The surface this antibody covers on the molybdopterin synthase sulfur carrier subunit, from the Bacteroidota/Chlorobiota group, is a patchwork of helices and loops. Aromatic side chains sit beside a glutamate-bearing loop, with arginines and histidines nearby.

The target sequence: MMVTVRLPGSLRSFAGNKSECSMDGATVDEVLQNLTKQYAGLRFQLYAESGELRRFVNIFVNKDDIRGLHAGHTNVRTGDVISIIPSIAGG

The starting antibody Fv: VH: EVQLQQSGAELVKPGASVKLSCTASGFTDTDYVDHWVKQRPEQGLEWIGRINTLLGIIKYDPKFQGKATITADTSSNSAYLQLSSLTSEDTAVYYCSRKEFFSTDEYWGQGTLVTVSA VL: DIQMTQSPSSLSASLGGKVTITCKASQDIDKELAWYQHKPGKGPRLLIHYAKVLQPGIPSRFSGSGSGRDYSFSISNLEPEDIATYYCLQWYDLRTFGGGTKLEIK

Predicted complex (target, then binder):
């Protein structure tokens, strides 16, 4: 599945200054794995040392927060948009 | 396909040390976090600690600080738990588990029984 | 260190029935809680992640809910294969298991 990943301004310097990337994957987990394989600097921006997604990093598939769906197991389809949105409260 | 295989049962004397192993097969060559968990006879599960292989960071539950030493060998796809200064309180089944970075999936070994007996 | 208080310690229920297990954390853990099934001779099995998210292959008769400090886990339409001990686990700061709930089906 080919999806678009939208990056917030604060993360673009870790991804070649791109605001969007095309990534392959069948689930959110697979897309994020492929994204961070290509842009290793994003790894620490998205994940804590525990290996869990940082509390202040929100992942949306289209308009839906994945924590309200199936978290990393959330399926994606070609043409879906994954948005990475830092929480305002966390910074 | 994906499997965590733990080392065989151990019968050891008080005051000794033991080193348990957990070897993974069928995993992709990615970063992961390995966890160790203890279960005493007729008791619940207790988390011992974890090793993050990407960062080289090891964390322990304070209860196991000084008792347990967690290491890993990525070349053999193995994790290790060493228990020191064994007492009867260390008699338990010890489980390893692995969570790959960027995944909510977890895998568990079958458990290793350690019996500490004089 | 975060303590997890799990209730009850044991349950007995009929096939086809429903049971509910609770866990209370010593502090707000922001839904960073999982539920595990453990059967003798096997490693634990992750059922629910992030308080309510079912793992792939887990039947929908398992469910979880809660927020803050208070979390619940339910099994509906009980089947013989559900005989096990169930644990909550917080992963907000390090990890802590609840004391466990042994489920028997009469």
């Amino acid at each position: 599945m080919m999806v678009t990943v939208r990056l917030p301004g604060s993360l673009r310097s870790f991804a070649g200054n791109k605001s969007e990337c095309s990534m392959d994957g069948a689930t959110v987990d697979e897309v994020l794995q492929n994204l961070t394989k290509q842009y290793a600097g994003l790894r620490f921006q998205l994940y804590a040392e525990s290996g869990e997604l940082r509390r202040f990093v929100n992942i949306f598939v289209n308009k839906d927060d994945i924590r309200g769906l199936h978290a990393g197991h959330t399926n994606v389809r070609t043409g879906d948009v994954i948005s990475i949105i830092p929480s305002i409260a966390g910074g | 396909e994906v499997q965590l295989q733990q080392s065989g049962a151990e019968l050891v004397k008080p005051g000794a040390s033991v080193k348990l192993s957990c070897t993974a097969s069928g995993f992709t060559d990615t970063d992961y976090v390995d966890h160790w968990v203890k279960q005493r006879p007729e008791q619940g599960l207790e988390w011992i600690g974890r090793i993050n292989t990407l960062l080289g960071i090891i964390k322990y539950d304070p209860k196991f600080q000084g008792k347990a030493t967690i290491t890993a060998d990525t070349s053999s796809n193995s994790a290790y738990l060493q228990l020191s200064s064994l007492t009867s309180e260390d008699t338990a089944v010890y489980y390893c588990s692995r969570k790959e970075f960027f995944s909510t999936d977890e895998y568990w070994g079958q458990g290793t029984l350690v019996t500490v007996s004089a | 260190d975060i303590q997890m208080t799990q209730s009850p310690s044991s349950l007995s229920a009929s096939l086809g029935g429903k049971v509910t297990i609770t866990c209370k954390a010593s502090q707000d853990i922001d839904k960073e809680l999982a539920w595990y099934q453990h059967k003798p001779g096997k490693g634990p099995r992750l059922l629910i992640h992030y308080a309510k998210v079912l793992q792939p292959g887990i039947p929908s008769r398992f469910s979880g809910s809660g927020s803050g400090r208070d979390y619940s886990f339910s099994i509906s339409n009980l089947e013989p294969e559900d005989i096990a001990t169930y644990y909550c686990l917080q992963w907000y700061d390090l990890r802590t298991f609840g004391g466990g709930t042994k489920l028997e089906i009469k």

All structures and effects on binding here are computed predictions, not laboratory measurements. Residues are numbered sequentially along each chain, and the antibody's are marked heavy or light. Each variant builds on the best design so far, the working design.

Heavy R50 forms a salt bridge with target E49 and touches S50, while heavy L54 rests against target R43. Does a variant with heavy R50L and L54V hold the target more tightly? Seemingly not; its predicted grip loosens sharply. No reliable bound arrangement emerges, so blaming the lost charge pair would be a guess.

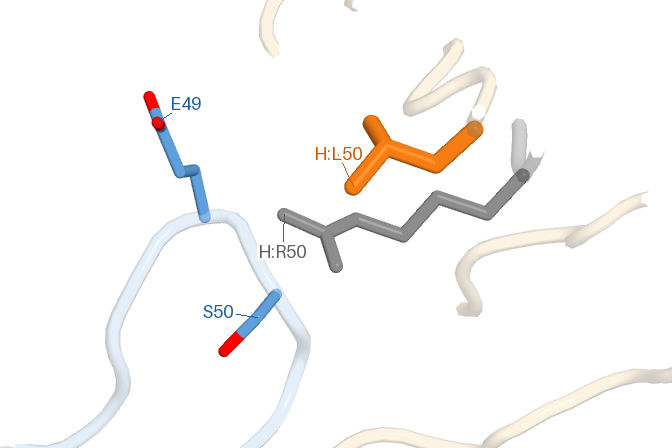
Heavy R50L beside target E49 and S50, with the old side chain gray, the new one orange and target residues blue. Throughout, dashed lines are the polar contacts of just the one model drawn; the text counts only contacts that most of the models share.

Heavy L55 lies against target F44 and E49, and heavy D34 has no stable target contact. Would heavy D34L and L55Y leave the antibody binding any differently? Yes, more strongly in the prediction, and both enter the working design. The tyrosine keeps the leucine's contacts, adds target A48, and hydrogen-bonds to R54 and the backbone of F44 and Y47. Its ring plausibly fills this site better, though heavy D34L may help indirectly, and new salt bridges appear elsewhere.

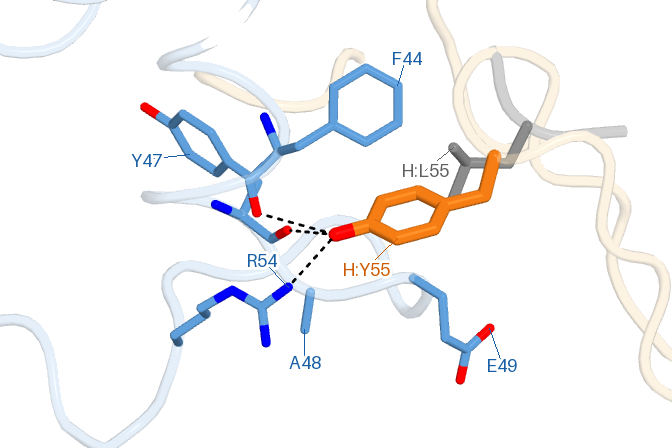
Heavy L55Y among target F44, Y47, A48, E49 and R54.

Heavy D29 and D31 both form salt bridges with target R43, and light V53 touches target H70 and A71. Does binding rise after heavy D29S, heavy D31L and light V53I? Yes, predicted binding rises, and all three carry forward. Heavy S29 lets go, heavy L31 packs against target R43, and light I53 extends its reach to target R67. Arginine has a hydrocarbon stem as well as a charge, which may explain why nonpolar neighbours suit it.

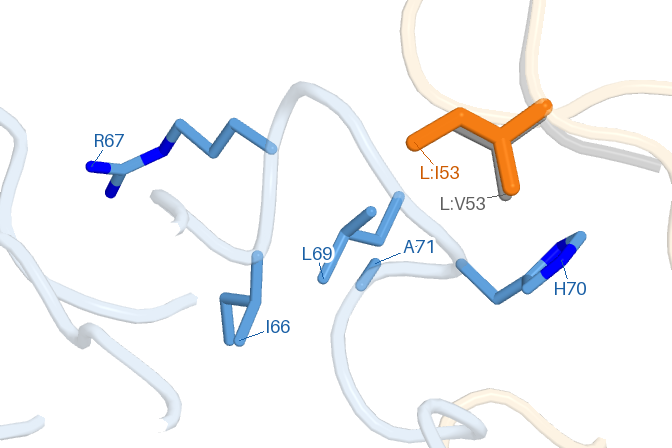
Light V53I near target R67, H70 and A71.

Heavy Y55 grips the target loop around Y47, heavy F101 touches target Y47 and G51, and light Y50 and I53 share target R67. Is a variant with heavy Y55I and F101T plus light Y50W and I53L going to bind worse? Yes, it is predicted to bind far worse. Heavy I55 lacks the tyrosine's hydrogen bonds and its contact with target A48, and heavy T101 disengages. Both light residues still reach target R67, but light L53 loses target H70. Thinner packing in several places is a likely cause.

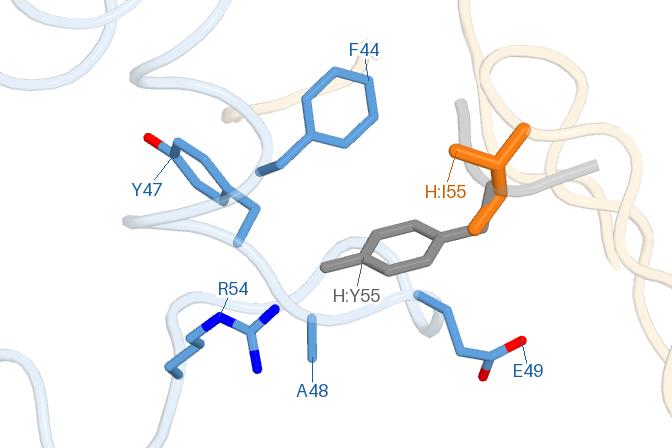
Heavy Y55I with target F44, Y47, A48, E49 and R54.

Heavy I57 grazes target E49, heavy I58 makes no lasting contact, heavy F101 meets target Y47 and G51, and light E32 pairs with target R55. Is it true that heavy I57T, I58V and F101I with light E32Y bind less tightly? False; modelled binding is tighter, and all four stay. Heavy T57 hydrogen-bonds to target E49, heavy I101 still meets target Y47, and light Y32 lies against target R55. The new hydrogen bond and aromatic packing could both contribute.

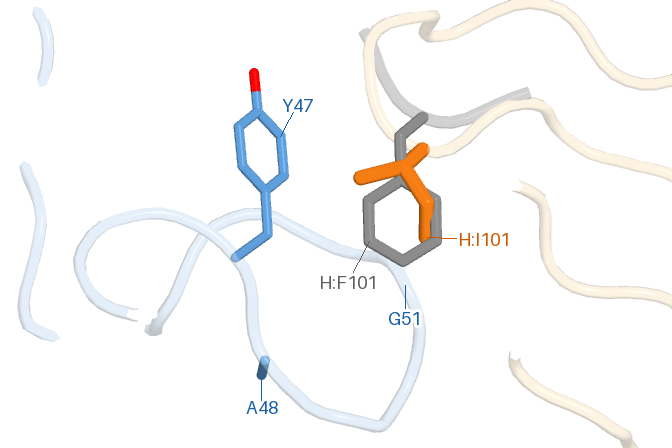
Heavy F101I beside target Y47, A48 and G51.

Heavy D105 hydrogen-bonds to target H73, whereas heavy L34 and E106 have no regular partner on the target. Does a variant with heavy L34V, D105S and E106D still hold on as well? Yes, and even better by prediction, so it becomes the working design. The serine keeps the hydrogen bond and the other two remain uninvolved, leaving the gain unexplained by contacts.

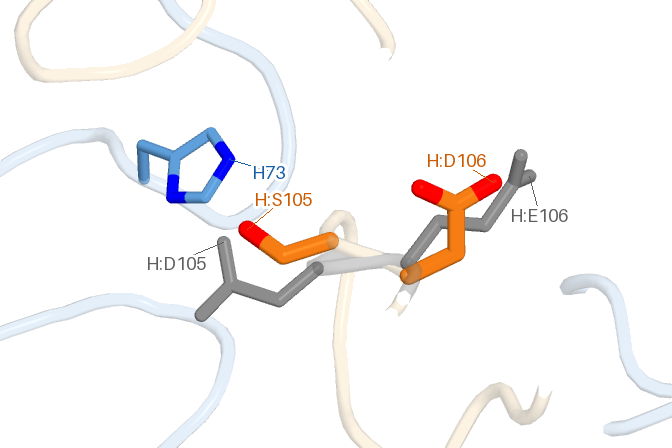
Heavy D105S and E106D with target H73.

Heavy S29 brushes target Q33, heavy L31 rests on target R43, heavy K59 is unengaged, and heavy T104 hydrogen-bonds to target D29 and G72. Do heavy S29Y, L31N, K59H and T104R tighten the hold? Seemingly not; the computed grip is much looser. Heavy Y29 and N31 hydrogen-bond to target R43 and heavy H59 meets target E49, but heavy R104 loses the threonine's side-chain hydrogen bonds. Giving up that hydroxyl and the leucine's packing may outweigh the additions.

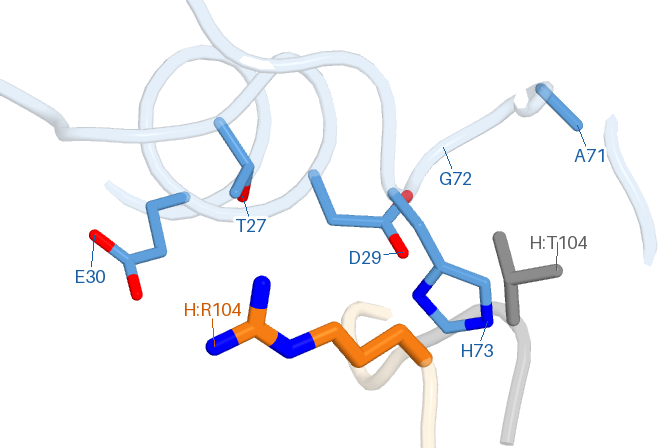
Heavy T104R near target D29, G72 and H73.

Heavy N52 and T57 hydrogen-bond to target E49, and heavy L54 lies across target R43 and F44. Would heavy N52S, L54N and T57N change binding? Yes, it is expected to be far weaker. Heavy S52 only skims target E49, heavy N57 keeps the hydrogen bond without the packing, and heavy N54 bonds to target R43 but leaves F44. The new polar contact seems a poor trade for a close fit.

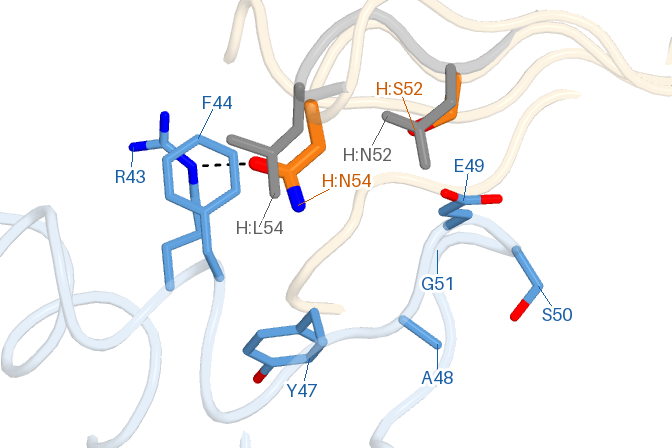
Heavy L54N and N52S beside target R43, F44 and E49.

Heavy V33 grazes target S50 and G51, light Y32 meets target R55, and light Y50 and I53 together cover target R67, H70 and A71. Does binding rise after heavy V33Q with light Y32D, Y50Q and I53E? No, it falls steeply in the prediction. Heavy Q33 gains hydrogen bonds to the target backbone and light D32 forms a salt bridge with target R55, but light Q50 disengages and light E53 retains only target H70. Uncovering target R67 probably contributes.

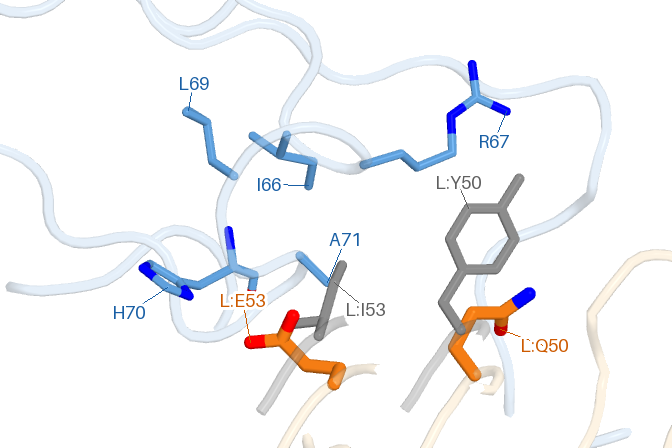
Light I53E and Y50Q near target R67, H70 and A71.

Heavy Y55 hydrogen-bonds to target Y47 and R54, heavy S105 and light Q55 bond to target H73, and light W91 leans on target E52. Is a variant with heavy Y55F and S105Y plus light Q55L and W91N going to bind worse? No, about equally by prediction, and the working design stands. Those hydrogen bonds vanish and contact with target E52 fades, but heavy F55 preserves the ring's packing, and the light L54 backbone picks up target H73. The ring may matter more than its hydroxyl.

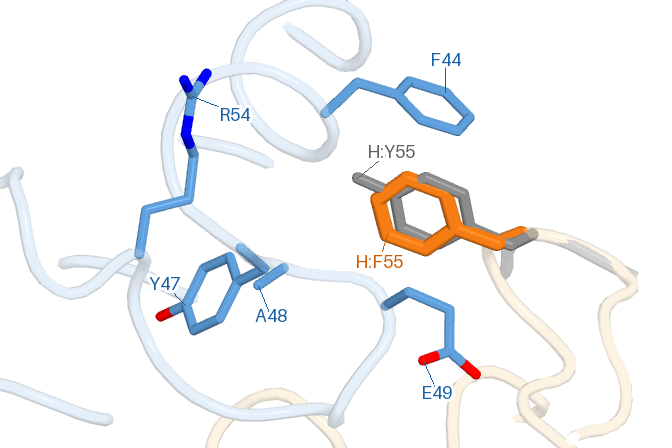
Heavy Y55F among target F44, Y47, A48, E49 and R54.

Heavy L54 touches target R43 and F44, heavy I101 meets target Y47 and G51, and heavy F102 nestles among target Q33, T36, R43 and Y47. True or false: do heavy L54P, I101V and F102R loosen binding? True, predicted binding is far looser. The complex cannot be placed with confidence. Arginine near target R43 could be repelled, and proline could distort its own loop.

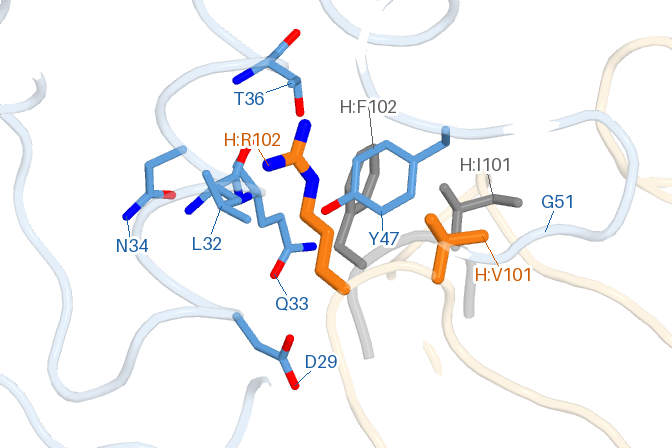
Heavy F102R and I101V, overlaid on the working design's pose, near target Q33, T36 and Y47.

Heavy T104 bonds to target D29 and G72, while light K31 has no steady partner. Does a variant with heavy T104S and light K31I hold on as well as before? Yes, just as well in the model, though neither mutation is kept. Serine retains the bonds to target D29 and the isoleucine stays uninvolved, suggesting that a small hydroxyl side chain suffices at heavy 104.

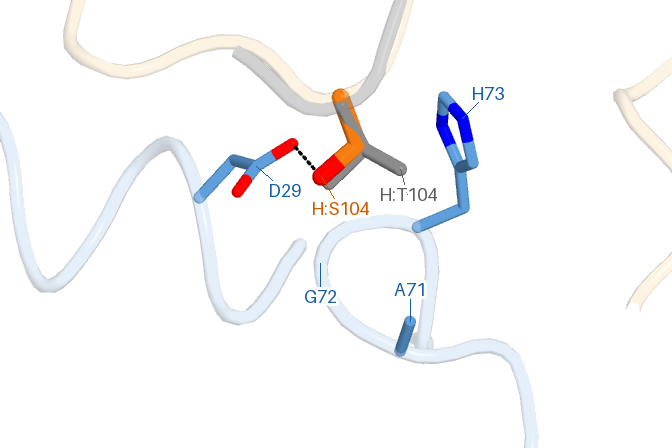
Heavy T104S with target D29, A71, G72 and H73.

Heavy S29 brushes target Q33, light Y50 lies on target R67, and light P56 rests against target H73. Do heavy S29T with light Y50Q and P56S give a tighter hold? Seemingly not; the predicted grip loosens. The threonine and glutamine keep the same partners, but light S56 loses target H73. Either missing ring could be responsible.

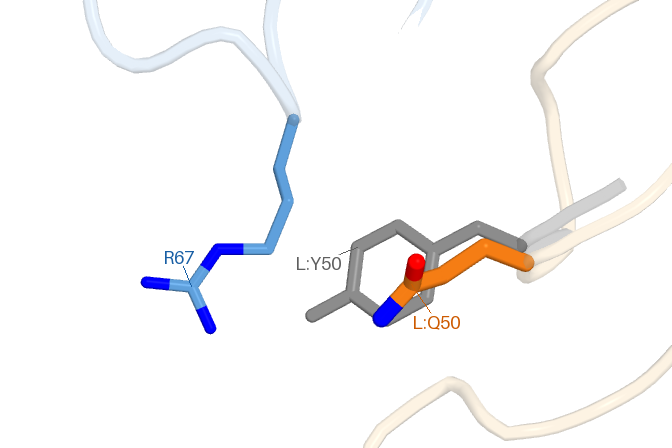
Light Y50Q beside target R67.

Heavy Y55 packs and hydrogen-bonds around target Y47, and light Y50 covers target R67. Would heavy Y55F with light Y50H bind any differently? Yes, more weakly, according to the prediction. Heavy F55 keeps the packing, but light H50 hardly reaches target R67, and light I53 loses it too. Since heavy Y55F was tolerated in other company, the histidine is the likelier cause.

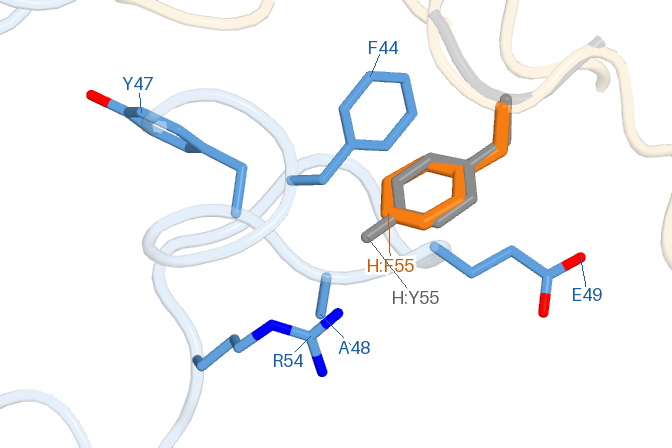
Heavy Y55F beside target F44, Y47, A48, E49 and R54.

Heavy N52 bonds to the backbone of target E49, heavy Y55 sits against the same loop, and heavy T104 bonds to target D29. Does binding rise after heavy N52F, Y55W and T104D? No, computed binding falls a long way. With no dependable structure to inspect, crowding by the larger rings and repulsion from target D29 are only possibilities.

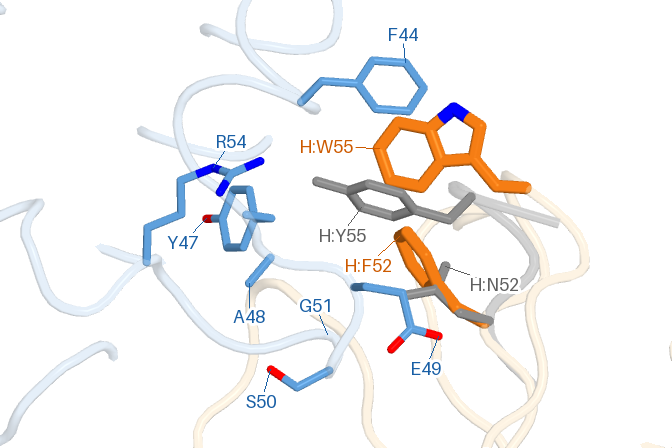
Heavy Y55W and N52F, overlaid on the working design's pose, near target F44, Y47, E49 and R54.

The best design overall, predicted to bind far better than the start, carries heavy D29S, D31L, D34V, L55Y, I57T, I58V, F101I, D105S and E106D, with light E32Y and V53I.

Its sequence: VH: EVQLQQSGAELVKPGASVKLSCTASGFTSTLYVVHWVKQRPEQGLEWIGRINTLYGTVKYDPKFQGKATITADTSSNSAYLQLSSLTSEDTAVYYCSRKEIFSTSDYWGQGTLVTVSA VL: DIQMTQSPSSLSASLGGKVTITCKASQDIDKYLAWYQHKPGKGPRLLIHYAKILQPGIPSRFSGSGSGRDYSFSISNLEPEDIATYYCLQWYDLRTFGGGTKLEIK

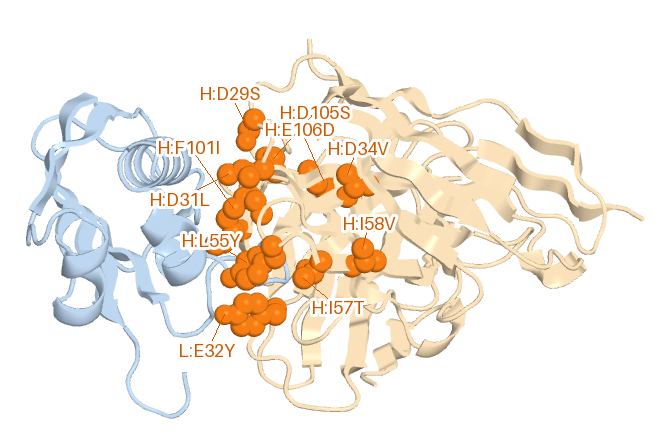
The final complex, with the target pale blue, the antibody pale orange and side chains that differ from the start as orange spheres.

For this target, the predictions favor close packing supported by compact hydrogen-bonding residues, although every mutation was tried alongside others. Around target R43, F44 and Y47, they favor tyrosine or perhaps phenylalanine at heavy 55, leucines at heavy 31 and 54, isoleucine at heavy 101 and phenylalanine at heavy 102. Heavy N52 and T57 suit target E49, and threonine or serine at heavy 104 suits target D29. Light Y32 covers target R55, light Y50 and I53 cover target R67, and light P56 rests on target H73.

The predictions discourage swapping these packing residues for polar or charged ones, even when a new hydrogen bond or salt bridge is on offer, and putting bulky groups at heavy 52 or charges at heavy 104. The target's arginines appear well served by aromatic and aliphatic neighbours.